Replacements in a minibinder against a dinitrogenase iron-molybdenum cofactor protein

An arginine on a loop of the target offers a binder both a positive charge and a long flank for other side chains to lie against. It belongs to a site built mostly from loops, with glycines, isoleucines and several acidic residues. The target is a bacterial dinitrogenase iron-molybdenum cofactor protein, possibly a single domain of it, and the binder is a helical minibinder of 91 residues.

Target sequence: MRKLLIPIQGDFVAPRFDLATEIFMARFENGEVVGEPKTIIMERPSDEGLCQMIVEEHITDVVCGGIEELHYNFLVWKKVKVLDGIIGGWQMALEKALSGRLQQGEILQQNSDEPLSL

Starting binder sequence: MNEEKFEEILKLLEEIMYEGAKRRGKSDEEAEAEVQSNRRSLRRMAENMLKIKDEEQEELVKMGAKEFFKDFAKSSNHEELLDELFEYAKQ

A model of the two together, with the target as the first chain:
């Protein structure tokens, strides 16, 4: 069972991990969300608080924008899969992460159509 | 190859962050540490500027960069400097 966390700012993946106050979480298996996803609202930004939440909630996968070296290295040391440098809509990021199609540094364009069958 | 352009863009991004830290009262060592702490993001930003292929990508990358720098660059002109970098990357 895997558990995904995405820091959010409005409709987008939060540009800065350390400034996010909206935190999306969902369990997933076989490319699908399992159970009820939730969004936690932090009263104020806290990079230490977010890293602690990731550990305490047993998060296995993080999708985020810009993240400082220290926090990236900490999460990797804790065996969390981190797909950082994501720019674009957080729901598109979620869909691609669930299907294993999201790559670090990806720019998520709404006008990017699925490839034709050729 | 765009290696020389990448390094120049990266250097300018690092300078924006460094000068922002100095304006926030940080020592030389603290400003350098801040730049090093954000190296992943700065390198990726430079890479993104050089690989923009259409207007939608440009708007997304610009928005991301401006939001990223909002609290690092305590300067009224950081968005102008970033806009200039985006134009330079196209040349």
């Amino acid at each position: 069972m895997r558990k995904l966390l995405i820091p959010i700012q409005g409709d987008f993946v939060a540009p800065r991990f350390d400034l996010a106050t909206e935190i999306f979480m969902a369990r997933f298996e076989n490319g699908e969300v399992v159970g009820e996803p939730k969004t936690i609202i932090m009263e104020r930004p806290s990079d230490e608080g977010l890293c602690q939440m990731i550990v305490e909630e047993h998060i296995t996968d993080v999708v985020c924008g810009g993240i400082e070296e220290l926090h990236y290295n900490f999460l990797v040391w804790k065996k969390v899969k981190v797909l950082d440098g994501i720019i674009g809509g957080w729901q598109m990021a979620l869909e691609k992460a669930l299907s294993g199609r999201l790559q670090q540094g990806e720019i998520l364009q709404q006008n990017s159509d699925e490839p034709l069958s050729l | 190859m765009n290696e020389e352009k990448f390094e120049e863009i990266l250097k300018l991004l690092e300078e924006i962050m460094y000068e922002g830290a100095k304006r926030r009262g940080k020592s030389d060592e603290e400003a350098e540490a801040e730049v090093q702490s954000n190296r992943r993001s700065l390198r990726r930003m430079a890479e993104n500027m050089l690989k923009i292929k259409d207007e939608e990508q440009e708007e997304l990358v610009k928005m991301g960069a401006k939001e990223f720098f909002k609290d690092f660059a305590k300067s009224s002109n950081h968005e102008e400097l970033l806009d200039e970098l985006f134009e330079y990357a196209k040349q």

All structures and binding effects here are computed, and none has been measured. The binder uses its second and third helices and the loop between them. Each mutant carries replacements in the binder and is compared with the parent, the best design up to that point.

Mutant 1. Here R44E and F68Y are examined. R44 forms a salt bridge with target D84 and lies against G85 and G105, while F68 meets target R16 through packing and a backbone hydrogen bond. Predicted binding is diminished, and the parent stays. E44 hydrogen-bonds to target Q104 but puts negative charge near D84, and Y68 contacts target R16 and G66 without the backbone bond. Repulsion is a plausible cause, though either replacement could contribute.

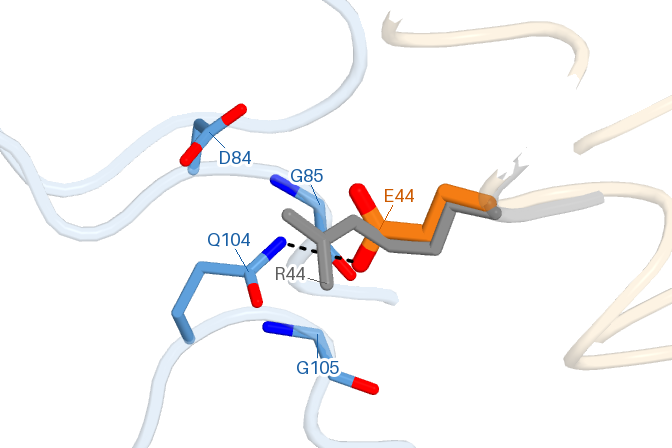
R44E beside target D84, G85, Q104 and G105, with the old side chain gray, the new one orange and the target's residues blue. The close-ups each come from a single predicted structure, whose polar contacts are dashed; the text counts only contacts that most of the models share.

Mutant 2. R40E is paired with D71E. R40 rests against target E69 and Y72, hydrogen-bonds to the E69 backbone and forms a salt bridge with D84; D71 only grazes target R16 and L19. In the models, the pair appears to compromise binding severely and is dropped. E71 settles against target L19, but E40 has no stable contact. A carboxylate is probably ill suited to the acidic surroundings that the arginine complements.

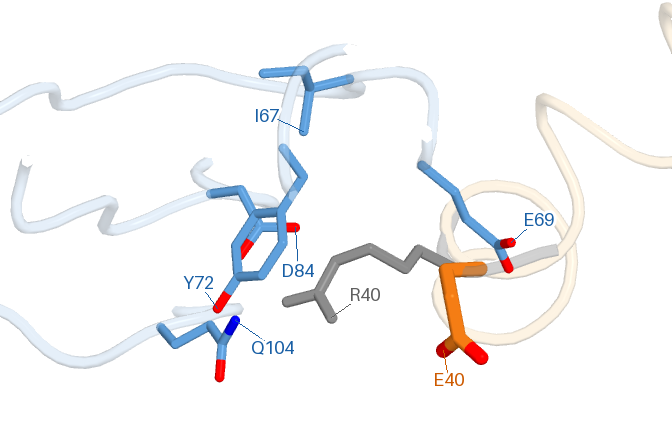
R40E with target I67, E69, Y72, D84 and Q104.

Mutant 3. R40K changes the same arginine, and Q57Y replaces a glutamine that lies against target I107 and Q109 and hydrogen-bonds to the latter. Predicted engagement fades sharply, so the parent stands. The complex cannot be modelled reliably, leaving no contacts to interpret. Lysine keeps the charge but lacks arginine's flat, hydrogen-bonding guanidinium group, which may matter; the bulk of Y57 could equally be responsible.

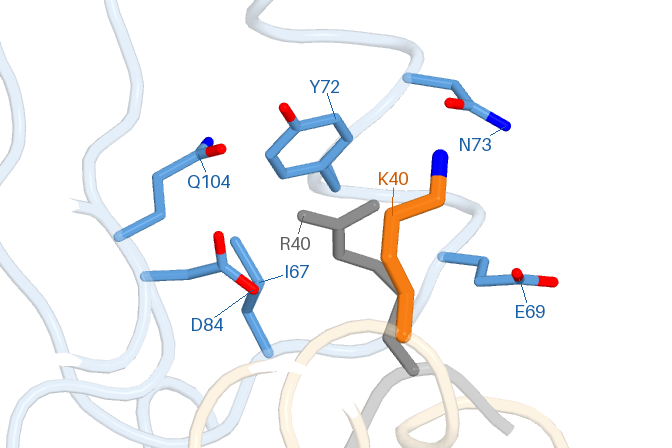
R40K among target I67, E69, Y72, N73, D84 and Q104.

Mutant 4. L60E and E67D both fall in the third helix. L60 covers target I107 and Q109, and E67 hydrogen-bonds to target Q9 while touching P15. Predicted recognition is far poorer, and neither is kept. The binder's placement is uncertain, so only general chemistry guides us: burying a charge against isoleucine is costly, and the shorter aspartate may not reach Q9.

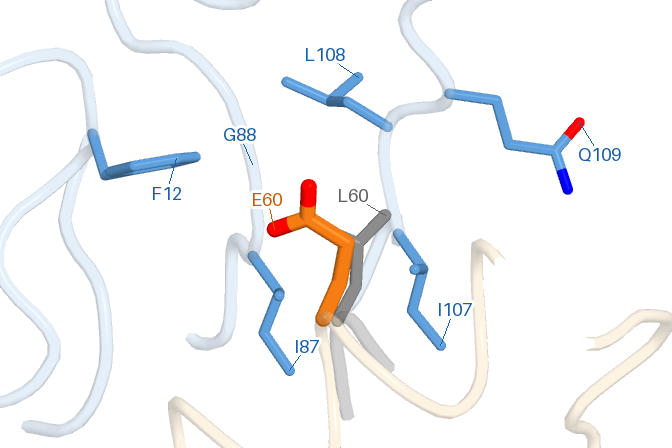
L60E near target F12, I87, G88, I107, L108 and Q109.

Mutant 5. Here E67S and F68D are examined, at neighboring positions that contact target Q9, P15 and R16. Predicted binding is greatly diminished, and the parent remains. No dependable arrangement of the complex emerges. An aspartate might seem a natural partner for R16, but this pair removes both an aromatic surface and the reach of a glutamate, and any attraction apparently fails to compensate.

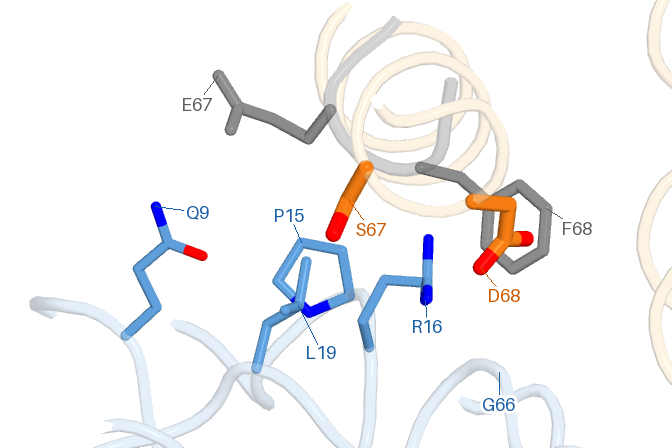
F68D and E67S with target Q9, P15, R16, L19 and G66.

Mutant 6. N48Q and K51S sit late in the second helix, where N48 leans on target I107 and K51 brushes G105 and I107. The pair appears to boost predicted binding and becomes the parent. Q48 hydrogen-bonds to the backbone of target G85 and G105 and fits against I87 and I107, while S51 remains marginal. Binder R44 exchanges contact with target G85 for Q104. The extra methylene probably lets the amide reach backbone that the glycines leave exposed, although S51 is not tested separately.

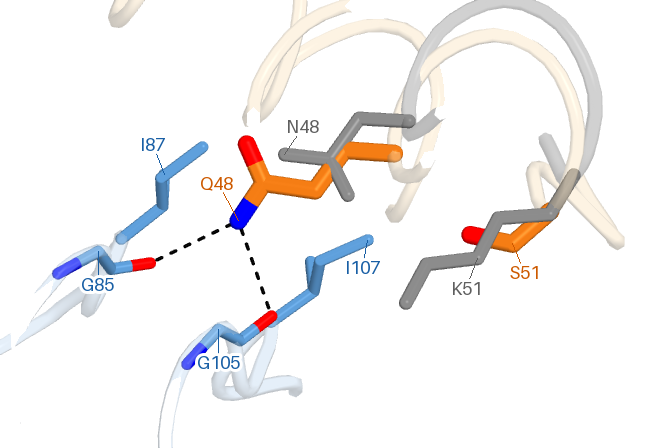
N48Q and K51S beside target G85, I87, G105 and I107.

Mutant 7. D54E lengthens a loop residue that hydrogen-bonds to target Q109, and F68M replaces the ring lying along target R16. Engagement likely fades a great deal in this prediction, and both are discarded. E54 still bonds to Q109, and M68 keeps the backbone bond to R16 but loses the packing. That suggests a flat ring suits the arginine better than a flexible chain, though a cost from E54 cannot be excluded.

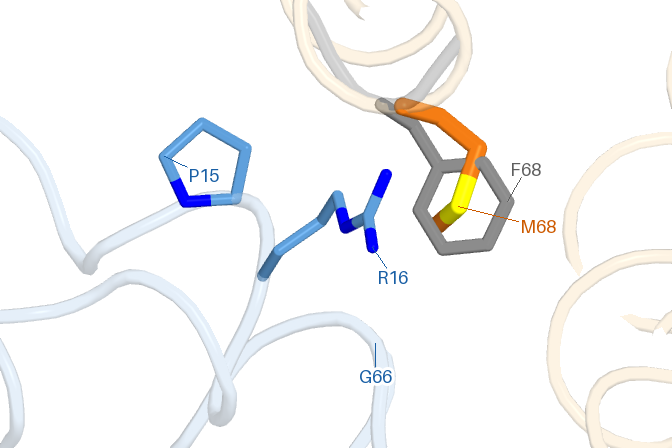
F68M with target P15, R16 and G66.

Mutant 8. R39E reverses a charge that scarcely reaches target E69, and Q48L replaces the amide bonded to the backbone of target G85 and G105. Modelled recognition is much poorer, leaving the parent in place. L48 still contacts target I87 and I107 but cannot supply those hydrogen bonds, the likeliest cost. E39 has no lasting contact. Elsewhere, binder E56 gains a bond to target Q109, and F68 loses its backbone bond to R16.

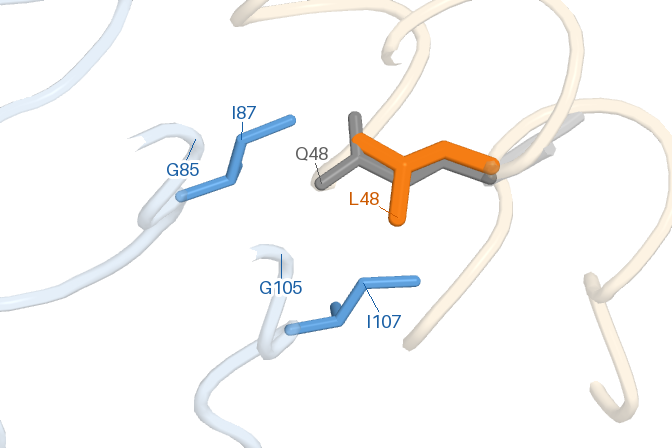
Q48L against target G85, I87, G105 and I107.

Mutant 9. Here N38H and G64Y are examined. N38 has only a glancing contact with target E68, as G64 does with target P15. Predicted binding is enhanced, and both pass into the new parent. H38 rests against E68, while Y64 contacts target P15 and I87 and hydrogen-bonds to the G66 backbone. Binder E56 gains a bond to target Q109, and F68 gives up its backbone bond to R16. Tyrosine plausibly fills space that glycine leaves empty, but the histidine may share the credit.

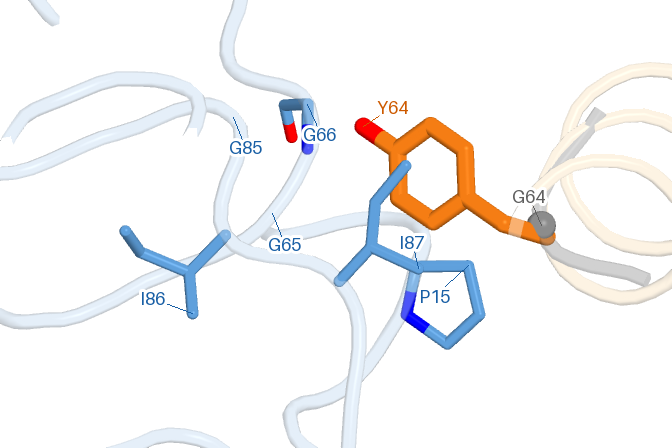
G64Y with target P15, G65, G66, G85, I86 and I87.

Mutant 10. E47K in the second helix and F86I in the fourth replace residues with no persistent target contact. The pair appears neutral for predicted binding and is not retained. Neither new side chain engages the target, which probably explains the tolerance. Packing of binder E56 against target N111, and of binder V61 against target I87, lapses without evident cost.

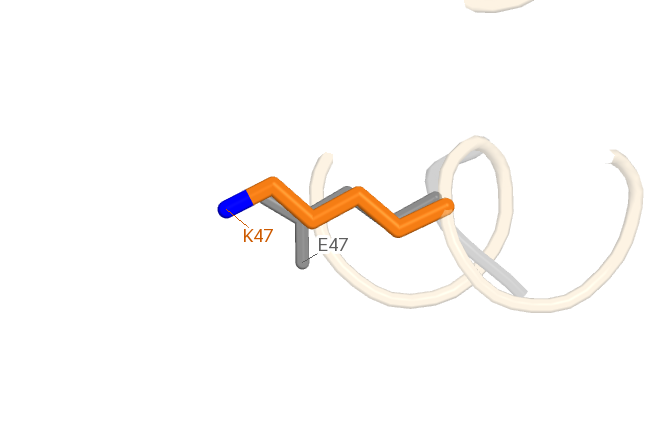
E47K, with no target residue close enough to be drawn.

Mutant 11. Q57A trims the glutamine that contacts target I107 and Q109, and F72W enlarges a ring beside target R16. Predicted engagement likely remains steady, so the parent is unchanged. A57 loses the hydrogen bond to Q109 and most of its contact. W72 still lies against R16, which gains a backbone bond from binder F68 and a salt bridge from binder D71. Either both replacements are tolerated or their effects cancel.

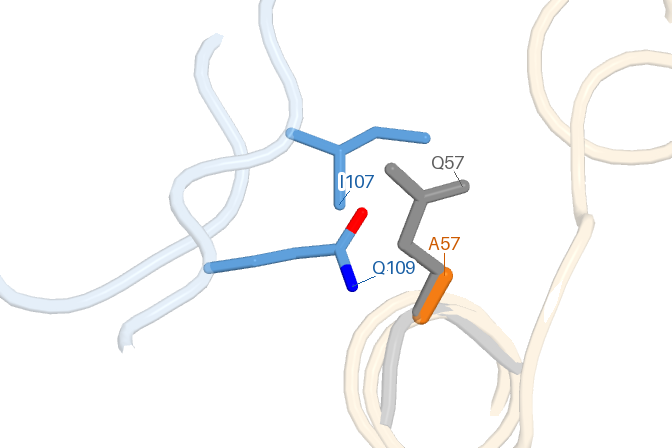
Q57A beside target I107 and Q109.

Mutant 12. F72W, at the ring next to target R16, now accompanies E47K, at a position without steady contact. Predicted recognition is intact but no better, and the parent stays. W72 again packs against R16, the extra bonds from binder F68 and D71 recur, and binder E56 loses its packing with target N111. With Q57 present, tryptophan still brings no benefit, which argues against cancellation in mutant 11.

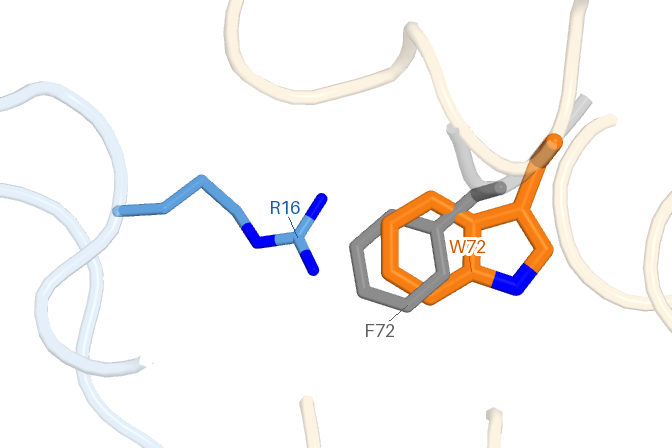
F72W next to target R16.

Mutant 13. Here Q48I and L60I are examined. Q48 bonds to the backbone of target G85 and G105, and L60 covers target I107 and Q109. Predicted binding is strongly diminished, and both are set aside. I48 touches target G85, I87, G105 and I107 without hydrogen bonding, and I60 shifts to I87. Binder R44 loses its packing with target Q104 and G105, and binder E56 its bond to the N111 backbone. The missing amide again looks costly, though branching close to the backbone at either position could also disturb the fit.

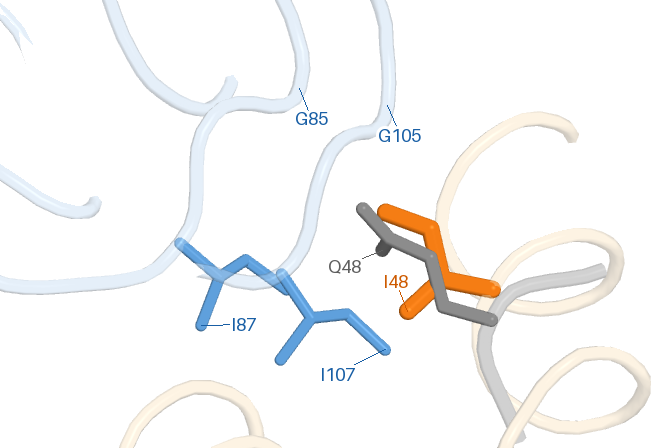
Q48I among target G85, I87, G105 and I107.

Mutant 14. S37A is combined with Q57A. S37 hydrogen-bonds to target E68 and, backbone to backbone, to E69; Q57 contacts target I107 and Q109. The pair appears neutral in the prediction and is not adopted. A37 keeps the backbone bond while losing the one to E68, and A57 only skims target I107, Q109 and L116. Both original side chains seem dispensable, perhaps because solvent-exposed hydrogen bonds add little.

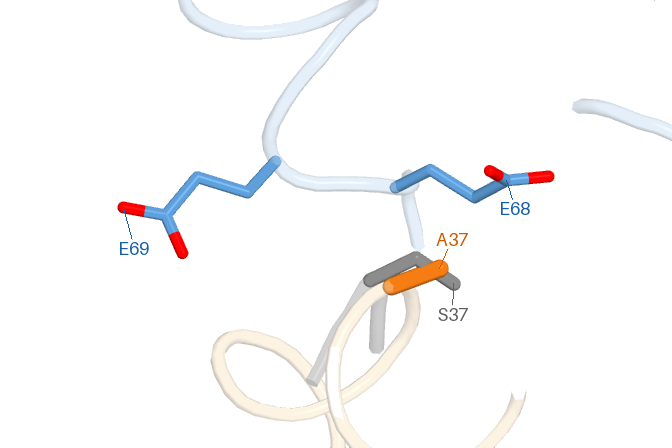
S37A with target E68 and E69.

Mutant 15. S37A, at the serine bonded to target E68 and E69, is joined by D71K, at the fringe of target R16 and L19. Engagement likely fades in the model, and the parent holds. A37 behaves as before, and K71 contacts L19. Binder Y64 gains contacts with target F12 and the backbone of V13 and G88, but binder E56 loses its bond to target Q109 and its hold on N111. Since mutant 14 tolerates S37A, suspicion falls on K71, perhaps through its positive charge near R16.

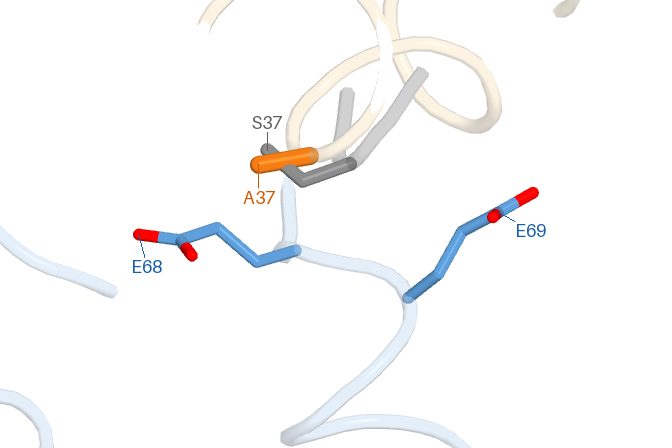
S37A alongside target E68 and E69.

Mutant 16. K62R changes a residue without regular target contact, and M63K one that rests on target F12. Predicted recognition is intact, with no gain to carry forward. R62 remains uninvolved, and K63 still lies against F12. The hydrocarbon stem of lysine can presumably stand in for methionine while its charge stays in solvent.

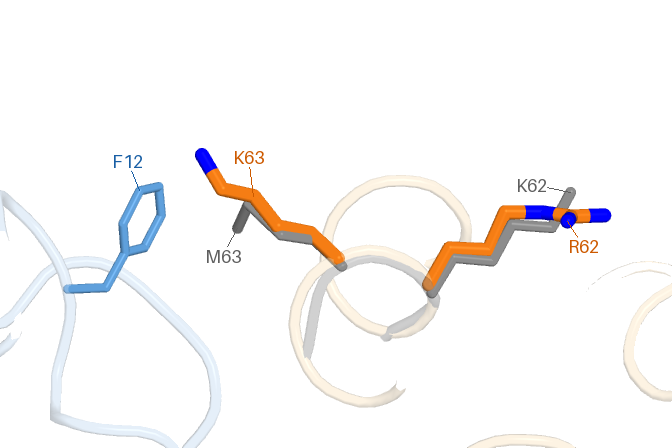
M63K and K62R with target F12.

Mutant 17. Here Q48L and D54N are examined. Q48 bonds to the backbone of target G85 and G105, while D54 bonds to target Q109 and sits near the like charge of D113. Predicted binding is diminished, and neither is kept. N54 preserves its bond and removes the charge conflict, but L48 only packs against target I87, G105 and I107. Binder R44 gains contact with G85, while binder S37, E56 and V61 lose contacts with E68, N111 and I87, respectively. Loss of the amide is the probable cause, as in the other mutants with a nonpolar residue at 48.

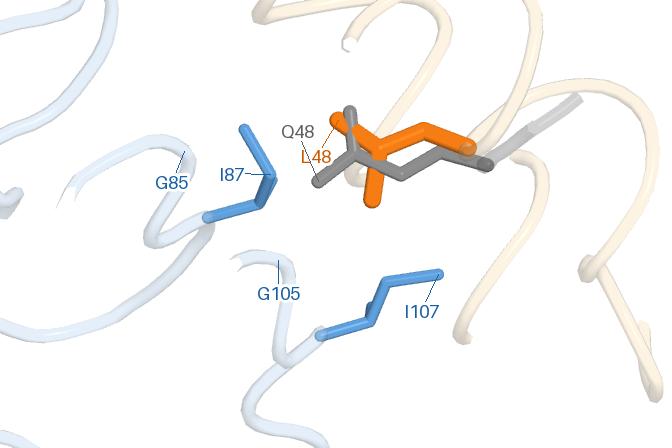
Q48L near target G85, I87, G105 and I107.

The best design is mutant 9, which carries N38H, N48Q, K51S and G64Y. Its interface is modelled with confidence, and its predicted binding is far better than that of the starting design.

Final binder sequence: MNEEKFEEILKLLEEIMYEGAKRRGKSDEEAEAEVQSHRRSLRRMAEQMLSIKDEEQEELVKMYAKEFFKDFAKSSNHEELLDELFEYAKQ

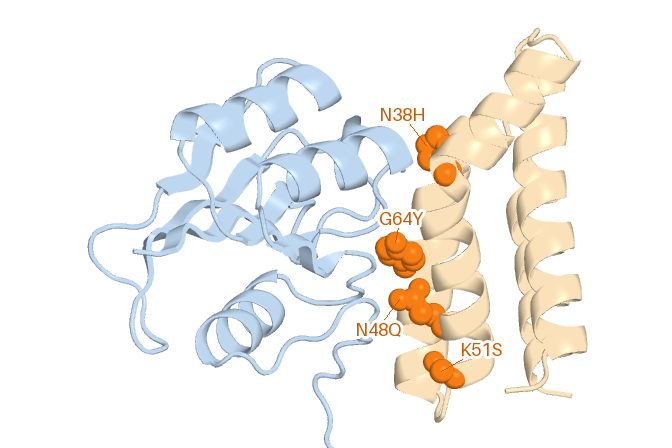
The whole final complex, with the target pale blue, the binder pale orange and the side chains that differ from the start as orange spheres.

The predictions favor a binder that combines packing with hydrogen bonds to the backbone of the target's glycine-containing loops. The clearest case is glutamine at binder position 48, which reaches target G85 and G105 while lying against I87 and I107. Tyrosine at 64 does similar work at target G66, P15 and I87, accompanied by histidine at 38 against target E68. Around these, the models favor arginine at 40 for target E69, Y72 and D84, leucine at 60 over target I107, glutamate at 67 for target Q9, and aromatic rings at 68 and 72 against target R16, preferably phenylalanine at 68. Binder D54 and E56 hold the target loop around Q109.

The predictions argue against nonpolar residues at 48, acidic residues at 40, 44 or 60, loss of the ring at 68, and probably lysine at 71, although each of these inferences rests on paired replacements. Binder positions 37, 47, 57, 62, 63 and 86 tolerate the replacements in the neutral mutants, as 72 does tryptophan, with no predicted gain.